Client: A leucine on a loop of my target, a gammaproteobacterial thioesterase, meets two helices of my 77-residue minibinder.

The target is: MMLTEEQLTEFASNFVKVIPHCLHLNMSLIKAGRDGIELEMPYDDRLVGNPETGVIHSGAITTLMDSCCGLAVFTRMEQLEACPTLDLRIDHMKTAEPGKAVRAFAEAYHITRSMVFTRGVVYQESRDKPVAHAVGTFMRVGRNSMKSMQEHFQ

The starting binder is: DKDAKEIERLIDETAAAAKELLSRGAFQYYAIAALLILKIIRKANRKGEYSPEEKKEIIKFLKNLLEDVEDAIKMVQ

Computed backbone of the complex, before any changes:
Amino acid sequence: MMLTEEQLTEFASNFVKVIPHCLHLNMSLIKAGRDGIELEMPYDDRLVGNPETGVIHSGAITTLMDSCCGLAVFTRMEQLEACPTLDLRIDHMKTAEPGKAVRAFAEAYHITRSMVFTRGVVYQESRDKPVAHAVGTFMRVGRNSMKSMQEHFQ
Amino acid sequence: DKDAKEIERLIDETAAAAKELLSRGAFQYYAIAALLILKIIRKANRKGEYSPEEKKEIIKFLKNLLEDVEDAIKMVQ
Repeated sequence: MMLTEEQLTEFASNFVKVIPHCLHLNMSLIKAGRDGIELEMPYDDRLVGNPETGVIHSGAITTLMDSCCGLAVFTRMEQLEACPTLDLRIDHMKTAEPGKAVRAFAEAYHITRSMVFTRGVVYQESRDKPVAHAVGTFMRVGRNSMKSMQEHFQ
Repeated sequence: DKDAKEIERLIDETAAAAKELLSRGAFQYYAIAALLILKIIRKANRKGEYSPEEKKEIIKFLKNLLEDVEDAIKMVQ
């Protein structure tokens, strides 16, 4: 609508460089579009959850996926709305291979008046060999949604 | 250009509100997203990249964004 694909890419790239947890995990933008967001998180010894195997902590995988889904919501929407995560459900299917970067792809696939529904995949080789799958729901915090909640809980 | 000046004014006002929201510690990612989009719009506006019709849409977008950011500030007081 108001952002070109180049501007959308600029927005998404800068977003991951400014958000503290994205910066801390050294996330980078691979691709941005209205159809989805792809991020990469490099392997880092600081992320190790099991020092005997080098396997990264599942919390890093969760953070990568949540960041990717949330960014996909922003880039999909016509207006910039506050859309906090309502629920994120992750199926951890296998461990990420130590020493290799991890990628996530996420899309906002359904939008209602009050909600945005996302799905995503975490992977290293290909999306067909997932490390994790996720579904996430985001609450649209718009004037009408907040007014309705305020009237309900007066 | 009248609309280009209005866009610049709305960006200044919205950025100030987004920075205030950010200082409150709530809606941080939303406030940051707003500031990044404002920077992108300001750059395009100063380069003369918007058509007259696009300027009208940008003004509407910025007015809505300002109101939404101001409402978010009220929610965290």

Consultant: That is the target's Leu80. Binder helix 2 lies against it and the target's Phe11 and Phe15, while helix 3 reaches the target's Met2 and Arg143. All structures and binding effects here are computed, not measured.

Client: Does the binder mutation Lys43→Arg strengthen its hold on the target?

Consultant: No, predicted binding gets far weaker. This helix 2 position keeps its salt bridge to target Glu10, but the binder shifts, losing contacts with target Phe15 and Leu80. Arginine's bulkier tip may be hard to accommodate.

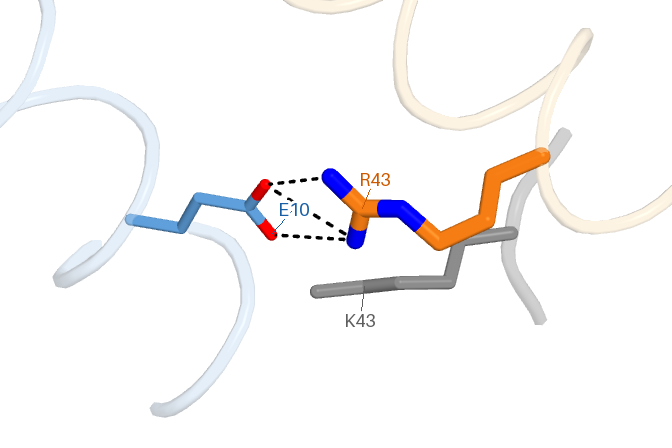
Lys43→Arg beside target Glu10, with the old side chain gray, the new one orange and the target blue. The close-ups each come from a single predicted structure, whose polar contacts are dashed; the text counts only contacts that most of the models share.

Client: Is Ala33→Val/Ile37→Val expected to enhance or reduce affinity?

Consultant: It is expected to reduce it sharply. On helix 2, Ala33 nestles among target Phe11, Phe15, Phe74 and Leu80, and Ile37 meets Phe11 and Leu80. The variant has no reliable placement. Valine might crowd the first site or underfill the second.

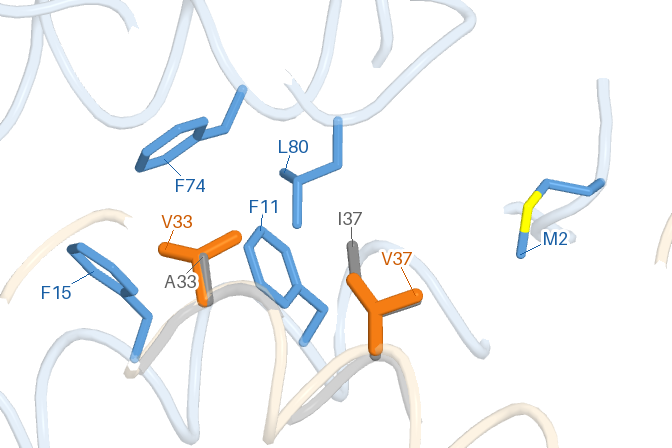
Ala33→Val/Ile37→Val overlaid on the earlier pose, near target Phe11, Phe15, Phe74 and Leu80.

Client: Would Tyr29→Phe be worth keeping?

Consultant: Yes, predicted binding improves, and this becomes the parent sequence, the best so far and the base for further mutations. The helix 2 ring still rests against target Ile19 and His21, so the lost hydrogen bond to His21 seems dispensable. Binder Ile37 also gains contact with target Met1.

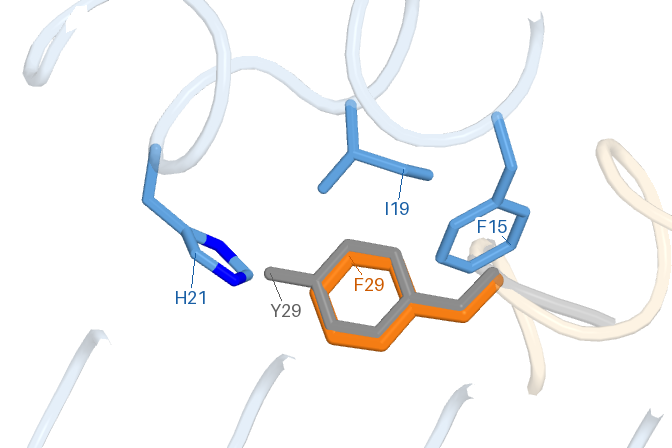
Tyr29→Phe with target Phe15, Ile19 and His21.

Client: Does Tyr30→Val impair binding?

Consultant: Yes, modelled binding is badly impaired. Tyr30 on helix 2 lies along target Leu80, Glu81 and Ala82 and hydrogen-bonds to Leu80's backbone. Valine lacks both the reach and the hydroxyl, which may be why no convincing complex emerges.

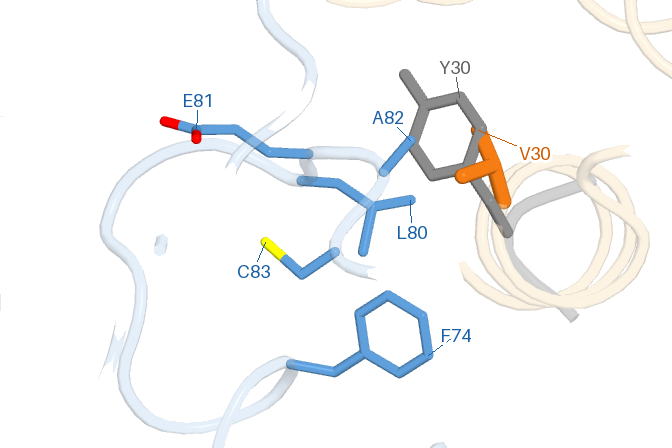
Tyr30→Val overlaid on the earlier pose, near target Leu80, Glu81 and Ala82.

Client: Does Lys43→Arg/Asn64→Ala tighten the hold?

Consultant: No, the predicted hold is much looser. Position 43 loses its salt bridge to target Glu10, and position 64 on helix 3 stops grazing target Gln79. The binder shifts, parting its Ile37 from target Leu80 and its Phe61 from target Met2.

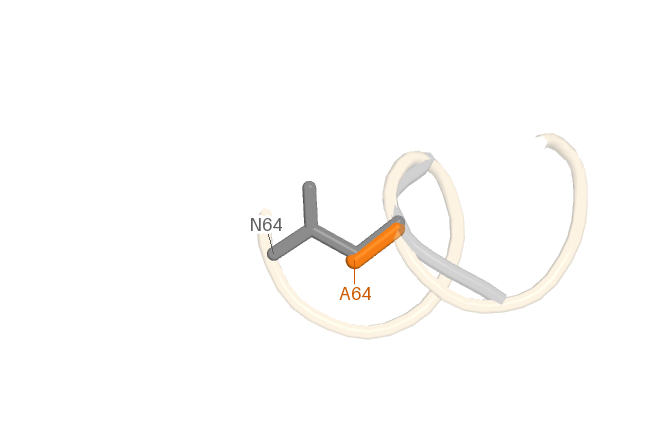
Asn64→Ala, with the old binder overlaid on the new pose.

Client: Should Leu36→Phe raise or lower affinity?

Consultant: It is expected to lower it greatly. Leu36 on helix 2 fits against target Phe11, Asn14 and Phe15, whereas the variant cannot be placed with confidence. The rigid ring is probably too bulky.

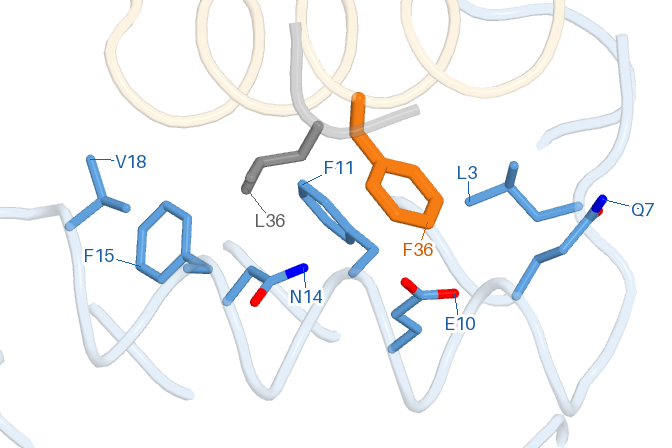
Leu36→Phe among target Phe11, Asn14 and Phe15.

Client: If Leu65→Phe were adopted, would it earn its place?

Consultant: No, computed binding declines steeply. Either side chain reaches target Leu80 from helix 3, and binder Ile37 loses touch with target Met1. That hardly explains so large a drop.

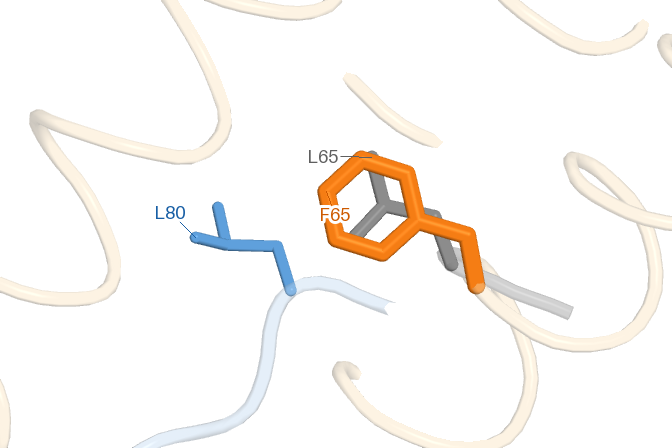
Leu65→Phe beside target Leu80.

Client: Does Ala34→Arg/Glu67→Val harm binding?

Consultant: Yes, severely, in the prediction. Ala34 on helix 2 just brushes target Leu80, and Glu67 on helix 3 forms a salt bridge with target Arg143. The variant finds no dependable position. A large charged group beside leucine, the missing charge pair, or both could be responsible.

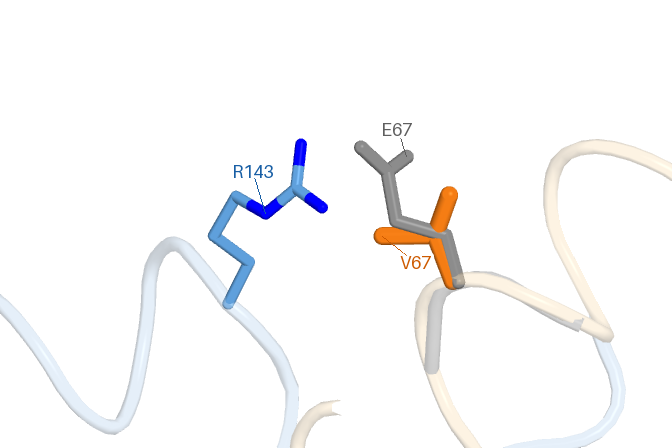
Glu67→Val overlaid on the earlier pose, near target Arg143.

Client: Does Ile37→Glu/Ile58→Val strengthen binding?

Consultant: No, it is predicted to be far weaker. Ile37 touches target Met1, Phe11 and Leu80, and Ile58 on helix 3 touches target Met2. Afterwards the docking is uncertain. Charge among those oily residues is plausibly costly, though this step doesn't isolate it.

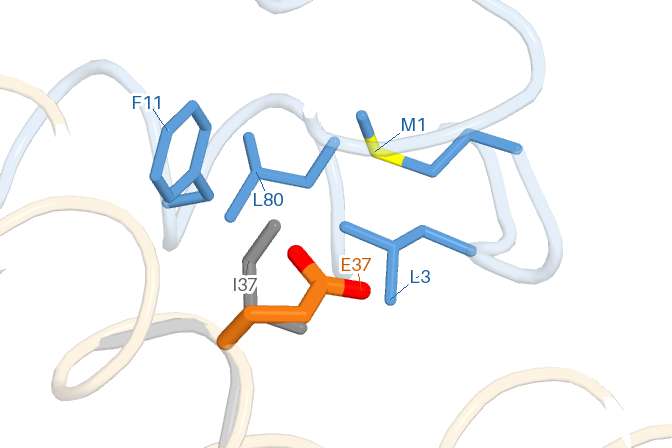
Ile37→Glu overlaid on the earlier pose, near target Met1, Phe11 and Leu80.

Client: Is Tyr30→Leu/Asn64→Arg affinity-enhancing or affinity-reducing?

Consultant: It is expected to be strongly reducing. The binder sits differently: Leu30 only skims target Glu10, away from the loop that tyrosine holds, and Arg64 has no lasting partner. Losing tyrosine's ring and hydrogen bond is a likely contributor.

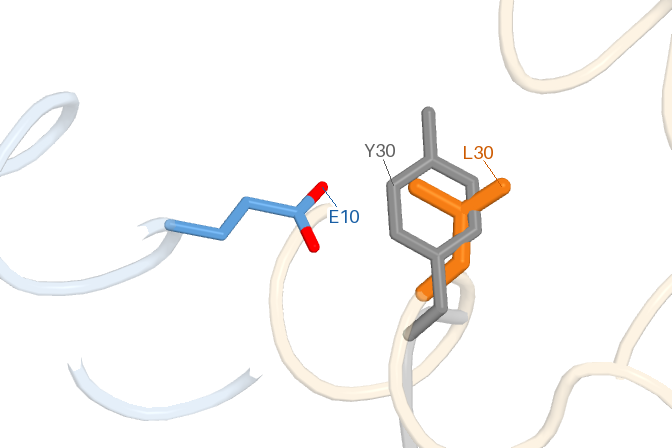
Tyr30→Leu near target Glu10, with the old binder overlaid on the new pose.

Client: Would Phe29→Asn be worth adopting?

Consultant: No, predicted binding falls a long way. The ring's packing against target Ile19 and His21 gives way to a poorly defined complex. Asparagine may be too short to cover that surface.

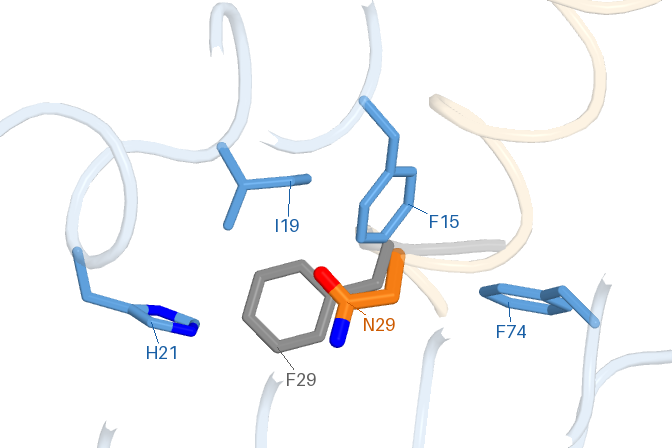
Phe29→Asn overlaid on the earlier pose, near target Phe15, Ile19 and His21.

Client: Does Asp68→Glu impair binding?

Consultant: No, it improves modelled binding and joins the parent sequence. Asp68 on helix 3 pairs with target Arg143 in the starting design, but by this step only grazes target Leu80. The longer glutamate reaches target Gly142 and Arg143, hydrogen-bonding to the latter's backbone. Binder Asn64 also gains a hydrogen bond to target Gln79.

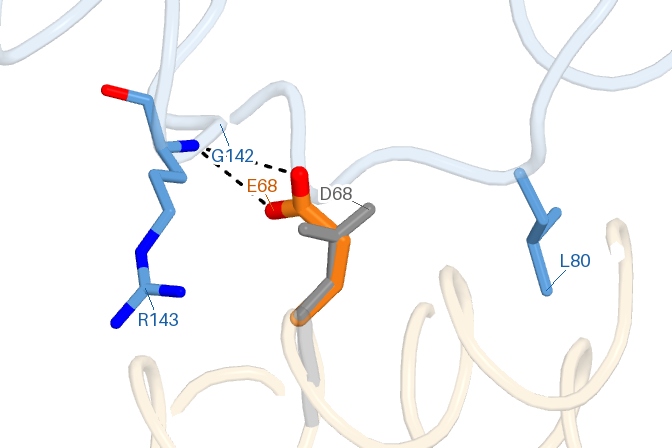
Asp68→Glu with target Leu80, Gly142 and Arg143.

Client: Does Glu8→Asp strengthen the hold?

Consultant: No, predicted binding stays roughly where it is, so the parent sequence stands. Neither acid makes a lasting contact with the target from helix 1.

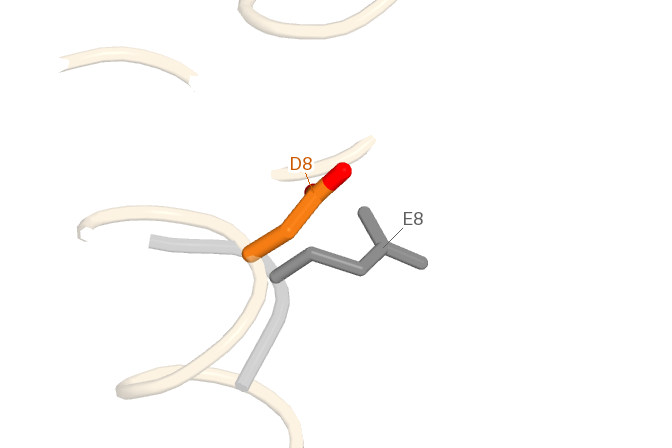
Glu8→Asp on the binder.

Client: Is Phe29→Glu/Glu68→Asn expected to enhance or reduce affinity?

Consultant: It is expected to enhance it, and both mutations enter the parent sequence. Glu29 keeps target Ile19 and trades His21 for Phe15, perhaps helped by a longer carbon stem than asparagine's. Asn68 leaves target Gly142 and Arg143 to hydrogen-bond with Leu80's backbone. Binder Phe61 gains target Met1, while binder Asn64 now rests against target Gln79 without its hydrogen bond. Neither mutation can take the credit alone.

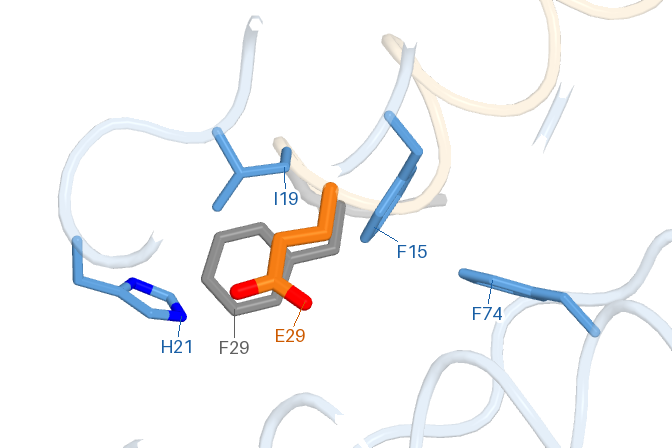
Phe29→Glu with target Phe15, Ile19, His21 and Phe74.

Client: Would Asn64→Thr be worth keeping?

Consultant: Not especially; computed binding barely changes, and Asn64 stays. Both small polar side chains lie against target Gln79. Added contacts, binder Phe27 with target Val141 and binder Met75 with target Met146, bring no evident benefit.

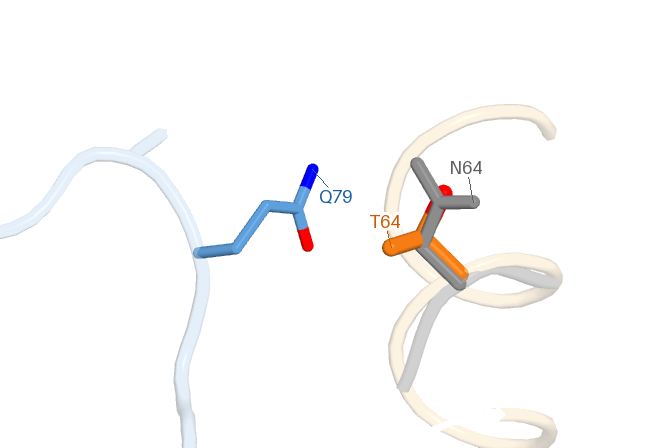
Asn64→Thr beside target Gln79.

Client: Does Phe61→Arg impair binding?

Consultant: No, predicted binding is left about intact, and the parent sequence is unchanged. Phe61 on helix 3 touches target Met1, Met2 and Gln79. Arginine keeps only Met2, possibly through its carbon stem, and the same added contacts appear as in the previous step.

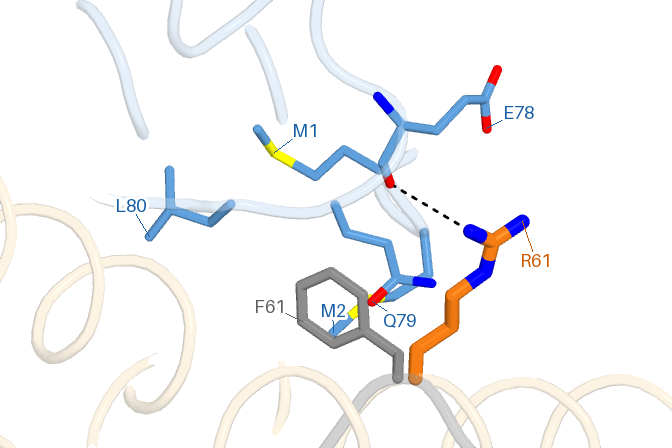
Phe61→Arg with target Met1, Met2 and Gln79.

Client: Does Leu36→Ser strengthen binding?

Consultant: No, modelled binding gets far weaker. Leucine's fit against target Phe11, Asn14 and Phe15 is replaced by no trustworthy arrangement. Small, polar serine probably leaves those rings uncovered.

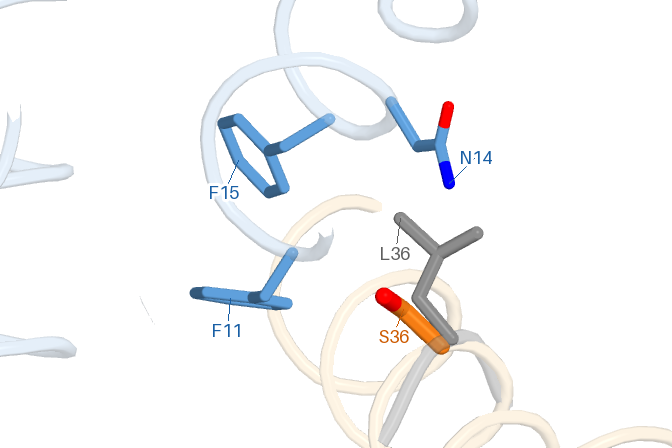
Leu36→Ser overlaid on the earlier pose, near target Phe11, Asn14 and Phe15.

Client: Which design comes out best?

Consultant: The one carrying Tyr29→Glu/Asp68→Asn relative to the start, reached by way of Phe29 and Glu68. It is predicted to bind far better than the starting design, with a confidently modelled interface.

Its sequence is: DKDAKEIERLIDETAAAAKELLSRGAFQEYAIAALLILKIIRKANRKGEYSPEEKKEIIKFLKNLLENVEDAIKMVQ

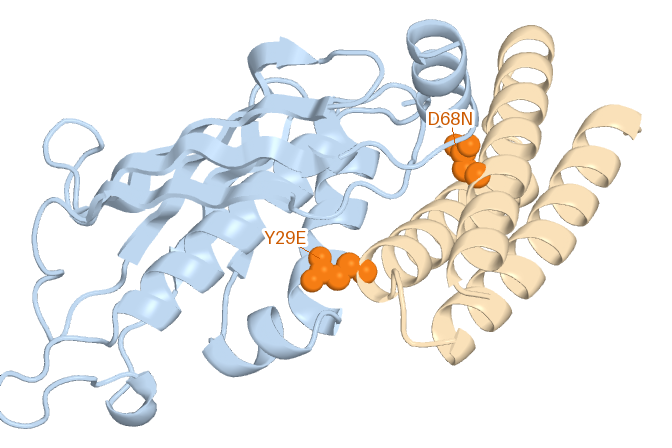
The final complex, with the target pale blue, the binder pale orange and the changed side chains, Glu29 and Asn68, as orange spheres.

Client: So what does this target want from a binder?

Consultant: The predictions favor a closely fitted, mostly hydrophobic helix 2. That means Tyr30 bonding to the backbone of target Leu80, small Ala33 among the target's phenylalanines, and Leu36 and Ile37 against target Phe11. At the edge, they prefer lysine to arginine at 43, opposite target Glu10. On helix 3, they favor Leu65 against target Leu80, and the best design retains Glu67 opposite target Arg143. The evidence for 33, 37 and 67 comes only from paired mutations.

The predicted gains come at binder positions 29 and 68, where the best combination is glutamate lying against target Phe15 and Ile19 and asparagine bonding to the backbone of target Leu80. Binder positions 8, 61 and 64 tolerate some change. The predictions argue against asparagine at 29, aliphatic replacements for Tyr30, charge at 37, phenylalanine at 65, and either a ring or a small polar side chain at 36.